The target was glutaredoxin-1.

Target sequence: MRASCSVSRGFYSRALPAVEVSSLEGVSMAQAFVNSKIQPGKVVVFIKPTCPYCKKTQELLSQLPFKQGLLEFVDITANGDTSEIQDYLQQLTGARTVPRVFIGEECIGGCTDLVNMHERGELLTRLKQIGALE

Starting minibinder sequence: NRNSPRSQANRRELERLFAEYAVEMRRRFAEVRRQIAAAGGADRAALQRRLRQLQQDFEDFKIALGEEMRFN

In silico complex, binder last:
Amino acid sequence: MRASCSVSRGFYSRALPAVEVSSLEGVSMAQAFVNSKIQPGKVVVFIKPTCPYCKKTQELLSQLPFKQGLLEFVDITANGDTSEIQDYLQQLTGARTVPRVFIGEECIGGCTDLVNMHERGELLTRLKQIGALE
Amino acid sequence: NRNSPRSQANRRELERLFAEYAVEMRRRFAEVRRQIAAAGGADRAALQRRLRQLQQDFEDFKIALGEEMRFN
Repeated sequence: MRASCSVSRGFYSRALPAVEVSSLEGVSMAQAFVNSKIQPGKVVVFIKPTCPYCKKTQELLSQLPFKQGLLEFVDITANGDTSEIQDYLQQLTGARTVPRVFIGEECIGGCTDLVNMHERGELLTRLKQIGALE
Repeated sequence: NRNSPRSQANRRELERLFAEYAVEMRRRFAEVRRQIAAAGGADRAALQRRLRQLQQDFEDFKIALGEEMRFN
């Protein structure tokens, strides 16, 4: 059983390669913002500060010994284009809600998806595989 | 899975967090509405935009609860 987030292991296109960005005709500021955050070897969680499920996600991940700079919580309300960011997350992952959790370039879903992954022992394995932990 | 004690505990925790959020958002709506009633001109317009954003945030969180409950 897979999360409703469109997890595409092995089929995931890297977020906006330079060639697609060079066309610029469909690239919004929201799209560029999101894509600038997602990168190999890093965990990025898109959040809203008021969201309790985001807080639960932060509490789980903050317990882990991430290397400096390889865990980031991105406040999607900070720049005034929240709805556009959520629309792009919907297009990119199949869900527009927060938290939206990326391990490297793969969206693994939301808070419950992360918790389940951790309880199965898969989270630490994946984080070690990408080199994110001390 | 849905009927296990762990799944039921997780569902209760998600619902508890939603209920706490809803109480807090109701307070914030009432406060911003009071500020709107007392304000004029450009201040009122800015507060009205803030209220719309808070309302959108609450609608988005209702959707998030549904997704978290169904592992969407």

All structures, and all judgments of whether a substitution strengthened, weakened or preserved binding, were computed rather than measured.

## Candidate 1: F71A

Binder F71, at the end of helix 2, rested against target T112. Replacing it with alanine gave a large predicted gain, and this candidate became the incumbent. A71 still touched T112, and its backbone formed a hydrogen bond with target N116, although binder L65 left target Y53 and binder E68 lost its backbone hydrogen bond to T112. A small side chain probably let the helix end settle closer to the target.

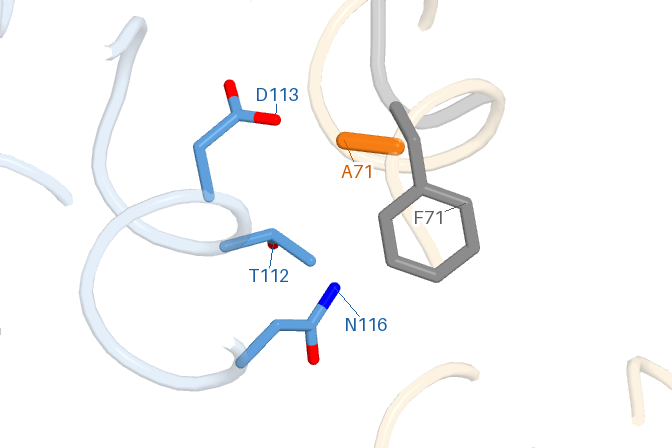
F71A beside target T112, D113 and N116, with the old side chain in gray, the new one in orange and target residues in blue. In every panel, a dashed line is a polar contact in that particular model; a bond that most other predictions lack is treated as absent in the text.

## Candidate 2: F18M

In helix 1, binder F18 only grazed target Y53. Predicted affinity was lower with methionine, and the incumbent stood. M18 was just as marginal a contact, while binder Y21 gained packing against target T50. The contacts did not explain the loss; the aromatic ring may have supported the binder's own fold.

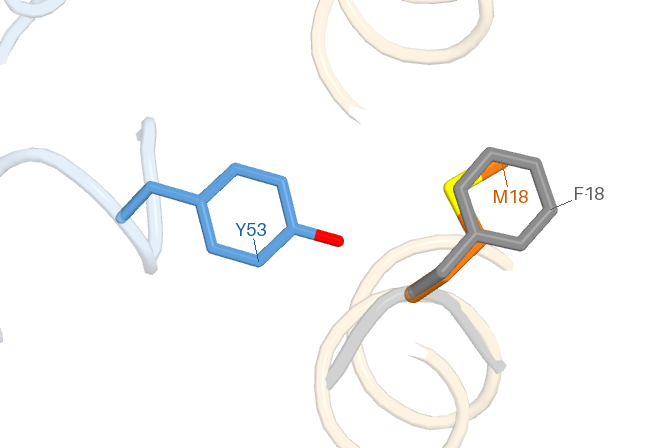
F18M near target Y53.

## Candidate 3: Y21I

Binder Y21, in helix 1, lay against target P52. Isoleucine brought a large predicted loss and was not kept. The candidate could not be placed reliably on the target, so its contacts were unknown. A side chain branched close to the backbone may have fitted poorly here.

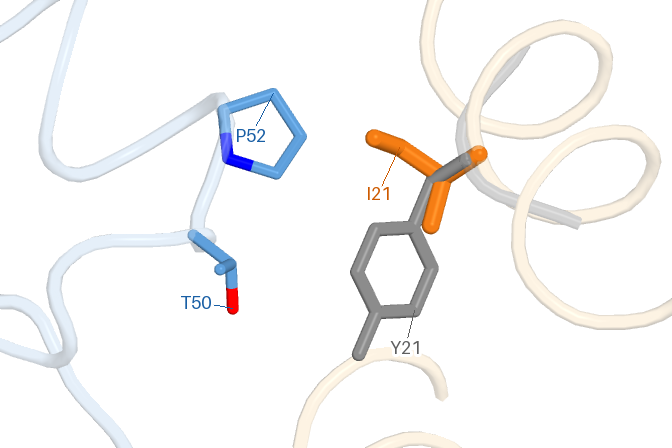
Y21I, superimposed on the incumbent's pose, with target T50 and P52.

## Candidate 4: E67L

Binder E67, in helix 2, packed against and hydrogen-bonded to target T97, and formed a salt bridge with target R100. Leucine left predicted affinity essentially unchanged, and E67 stayed. L67 lost both polar interactions but kept the packing, while binder L65 regained target Y53. Nonpolar contact may have offset the loss, or the polar bonds may have contributed little.

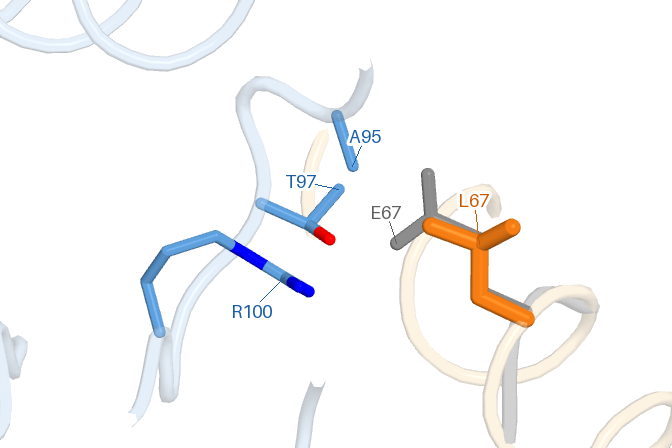
E67L with target A95, T97 and R100.

## Candidate 5: A71T

Threonine replaced binder A71, which touched target T112 and made a backbone hydrogen bond to target N116. The result was a predicted loss, so alanine remained. T71 contacted target T112 and D113 without the N116 bond, and binder L65 returned to target Y53. The added bulk probably disturbed the close fit of the helix end.

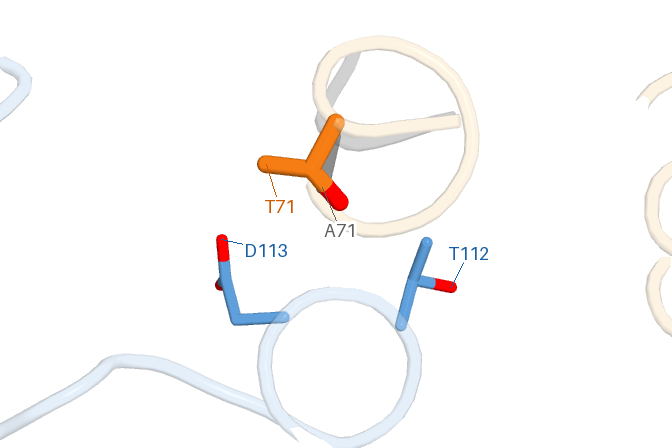
A71T beside target T112 and D113.

## Candidate 6: F18V

Binder F18, in glancing contact with target Y53, was changed to valine. Predicted affinity was much lower, and the incumbent was retained. V18 and binder L65 both packed against Y53, but binder L14 lost its backbone hydrogen bond to that residue and binder L17 left target P52. Replacing the ring with a short, branched side chain plausibly shifted helix 1, filling the space less well than methionine had.

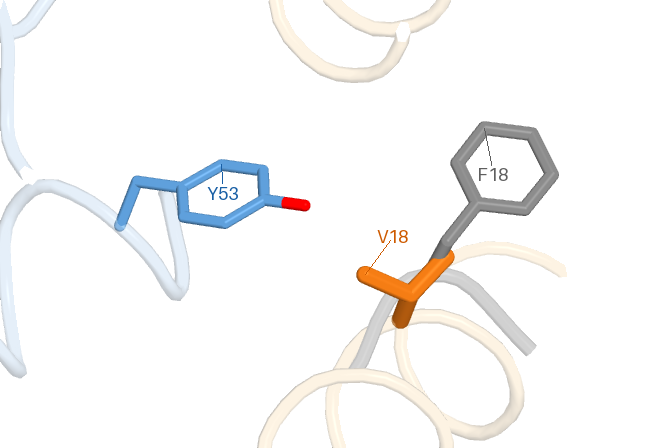
F18V next to target Y53.

## Candidate 7: D57P

Binder D57, within helix 2, formed a salt bridge with target K48. Proline caused a large predicted loss and was discarded. No dependable binding arrangement emerged. Proline lacks both the negative charge and the backbone amide hydrogen that a helix uses, and either could have mattered.

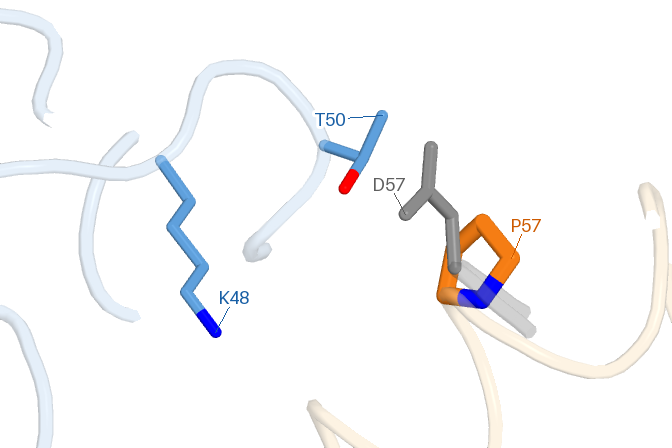
D57P with target K48 and T50.

## Candidate 8: Q56K

Binder Q56, in helix 2, had no consistent partner on the target. With lysine, predicted affinity was about the same, and the substitution was not carried forward. K56 likewise made no lasting contact, which probably explained why the added charge was tolerated.

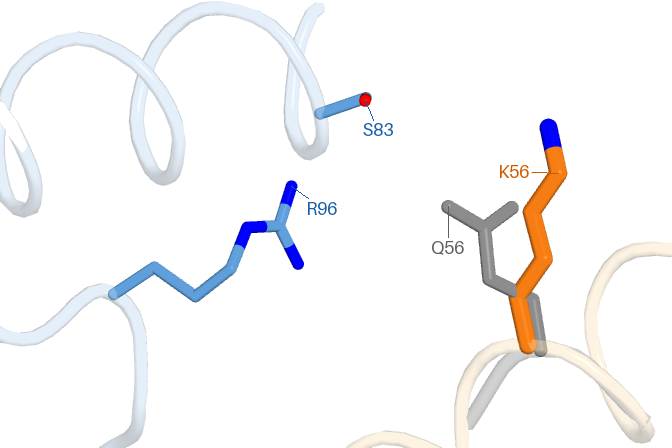
Q56K with target S83 and R96.

## Candidate 9: L17M

On helix 1, binder L17 leaned on target P52 and Y53. Methionine produced neither a clear predicted gain nor a loss, so leucine stayed. M17 kept both contacts and also reached target K56. Either hydrophobic side chain appeared to cover this patch adequately, with little benefit from the extra reach.

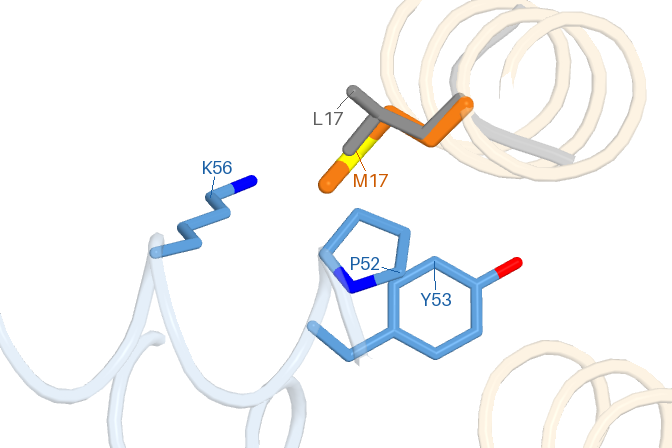
L17M beside target P52, Y53 and K56.

## Candidate 10: N72H

The binder's terminal residue, N72, lay just beyond helix 2 and brushed target T112. Predicted affinity was far lower with histidine, which was rejected. H72 made only faint contact with target T112, D113 and N116. Binder A71 lost its hydrogen bond to N116, while binder L65 regained target Y53 and binder E68 recovered its backbone bond to T112. This pattern resembled the starting design, suggesting that the ring undid the seating that A71 had allowed.

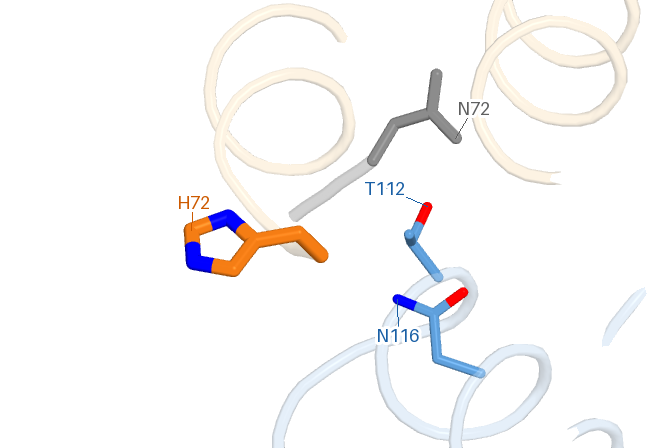
N72H near target T112 and N116.

## Candidate 11: L14S

Binder L14, in helix 1, engaged target Y53 through packing and a backbone hydrogen bond. Serine made little difference to predicted affinity, and the incumbent stood. S14 scarcely reached Y53, and the salt bridge from binder E67 to target R100 disappeared. However, binder E13 formed a salt bridge with target K56, and binder Q53 and D57 packed against target T82 and K48, respectively. These additions may have compensated.

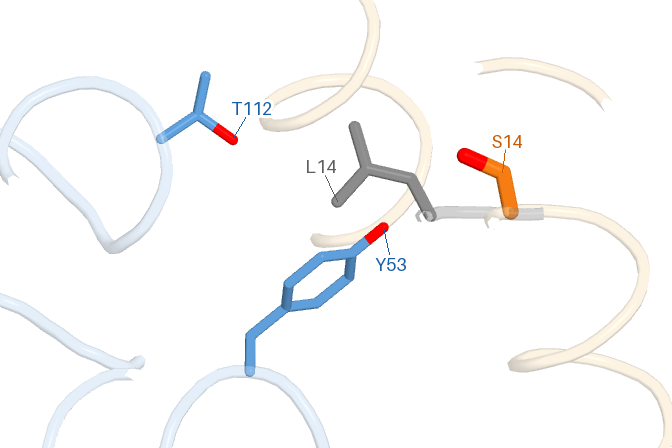
L14S with target Y53 and T112.

## Candidate 12: A71Q

Glutamine took the place of binder A71, which sat against target T112 with its backbone bonded to target N116. Predicted affinity was lower, and alanine was kept. Q71 packed against target T112 and D113, the N116 bond was lost, and binder L65 again met target Y53. The resemblance to threonine suggested that size mattered more here than branching.

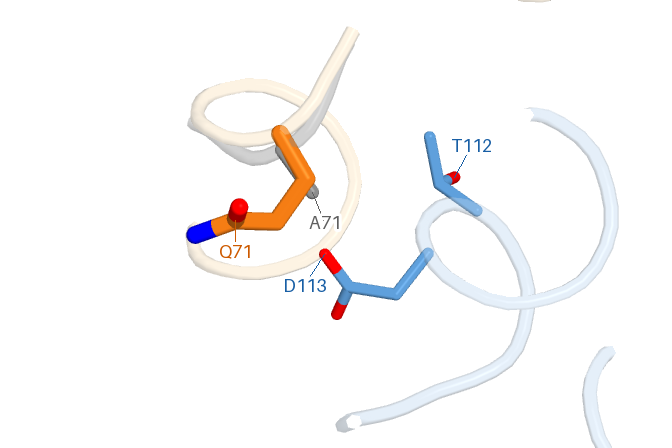
A71Q beside target T112 and D113.

## Candidate 13: F61D

From helix 2, binder F61 covered target C51, P52 and Y53. A large predicted loss followed its replacement with aspartate, leaving the incumbent in place. D61 only skimmed target T50, C51 and Y53. Binder L17 left P52, although binder Y21 and L65 gained contact with T50 and Y53, respectively. A short, charged side chain was probably a poor match for this largely nonpolar surface, where shedding its water would be costly.

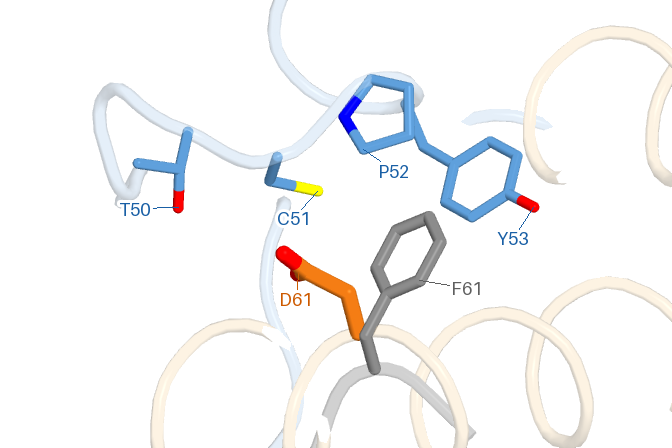
F61D with target T50, C51, P52 and Y53.

## Candidate 14: D57K

Binder D57, the salt-bridge partner of target K48, was changed to lysine. Predicted affinity was much lower, and aspartate remained. As with proline, the modelled complex was too uncertain to yield contacts. Because lysine suits a helix, the two results together pointed to a need for the negative charge, with repulsion from K48 a possible further penalty.

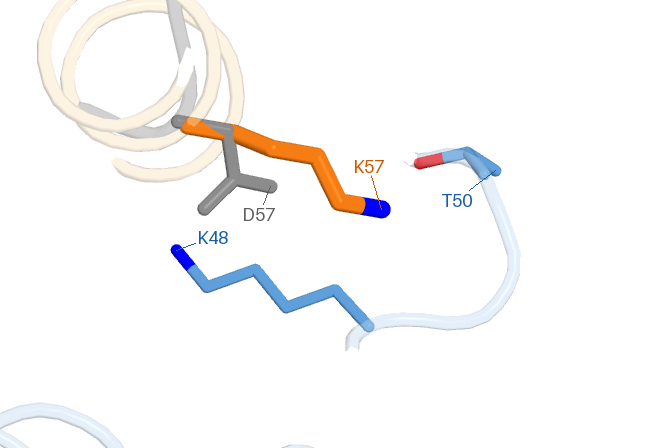
D57K, superimposed on the incumbent's pose, with target K48 and T50.

## Candidate 15: Y21G

Glycine replaced binder Y21, whose side chain met target P52. This gave a predicted gain, and the candidate, which also carried F71A, became the incumbent. G21 hardly contacted target T50 and P52, but binder M25 and R28 now packed against T50, and binder Q53 against target T82. Removing the side chain probably let helix 1 approach more closely, outweighing glycine's usual cost to a helix. Isoleucine would not have offered that clearance.

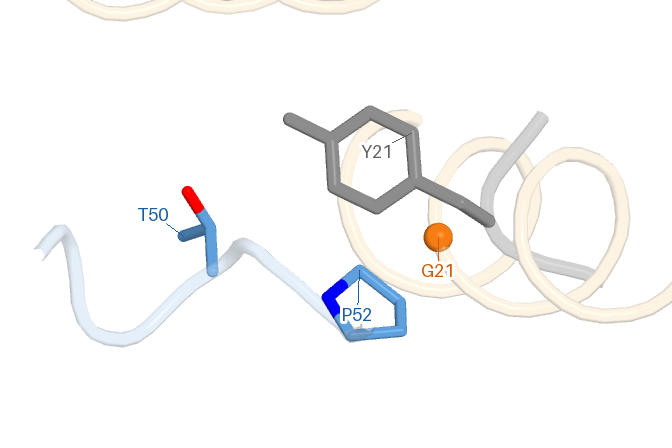
Y21G near target T50 and P52.

## Candidate 16: E24R

Binder E24, in helix 1, made no persistent contact with the target. Predicted affinity with arginine was comparable to that of the new incumbent, which was retained. R24 just reached target P49. The position seemed too peripheral for a charge reversal to matter.

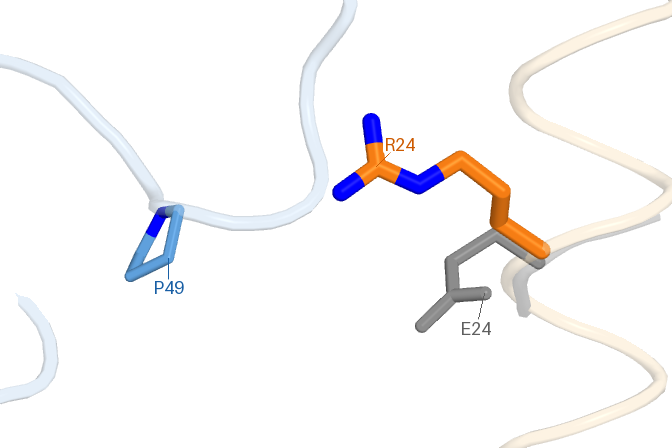
E24R near target P49.

## Candidate 17: A71K

Binder A71, still touching target T112 and hydrogen-bonded to target N116, was changed to lysine. The predicted loss was large, and the incumbent stood. K71 kept both interactions and added packing and a salt bridge with target D113, while binder A64 gained contact with target Y53. However, binder F61 lost target C51, and binder E67 lost its salt bridge to target R100. Accommodating the long side chain may have displaced helix 2, a cost that the local bonds apparently could not repay.

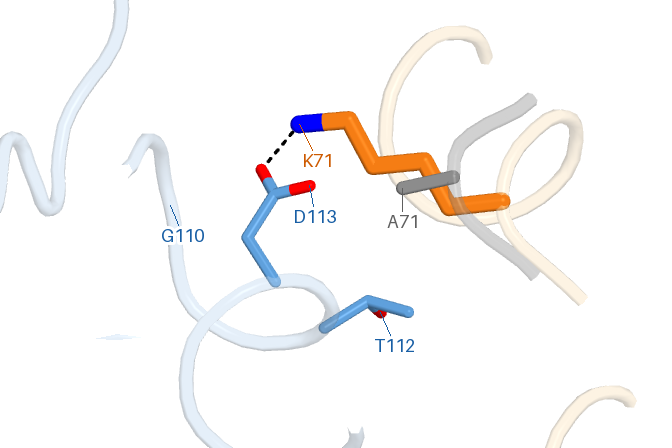
A71K with target G110, T112 and D113.

## Final design and predicted preferences

The best design was candidate 15, which combined F71A and Y21G. Its predicted affinity was much higher than that of the starting design, and its interface was modelled with confidence.

Final sequence: NRNSPRSQANRRELERLFAEGAVEMRRRFAEVRRQIAAAGGADRAALQRRLRQLQQDFEDFKIALGEEMRAN

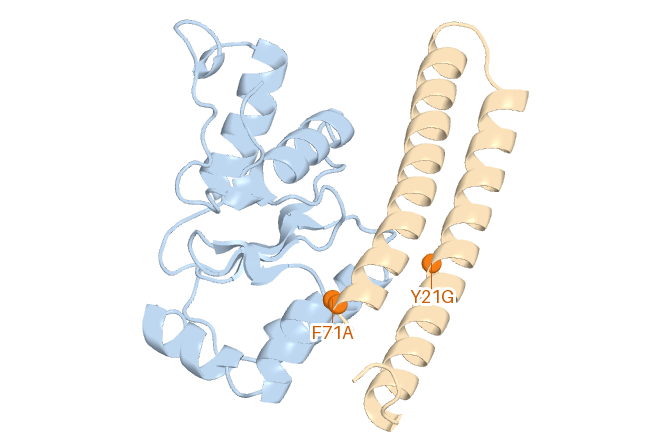
The whole final complex, with the target in pale blue, the binder in pale orange and the substitutions Y21G and F71A marked as orange spheres.

The predictions favored hydrophobic cover over target C51, P52 and Y53, supplied by the ring of binder F61 and by leucine or methionine at binder position 17. Phenylalanine was preferred at binder position 18, perhaps for internal support. They also favored an acidic side chain at binder position 57, opposite target K48.

Other modelled contacts were not tested by substitution. Binder D60 paired with target K48 and R96, binder I63 and A64 rested on target T97, and binder R6 paired with target E119. Binder E68 hydrogen-bonded to the backbone of target C111 and T112.

Both predicted gains came from making room, with glycine at binder position 21, near target T50 and P52, and alanine at binder position 71, against target T112. Binder positions 14, 24, 56 and 67 each tolerated the one substitution tried. In the binder, the predictions argued against aspartate at 61, proline or lysine at 57, methionine or valine at 18, isoleucine at 21 and histidine at 72. They also disfavored every side chain larger than alanine tried at 71, even those that added contacts.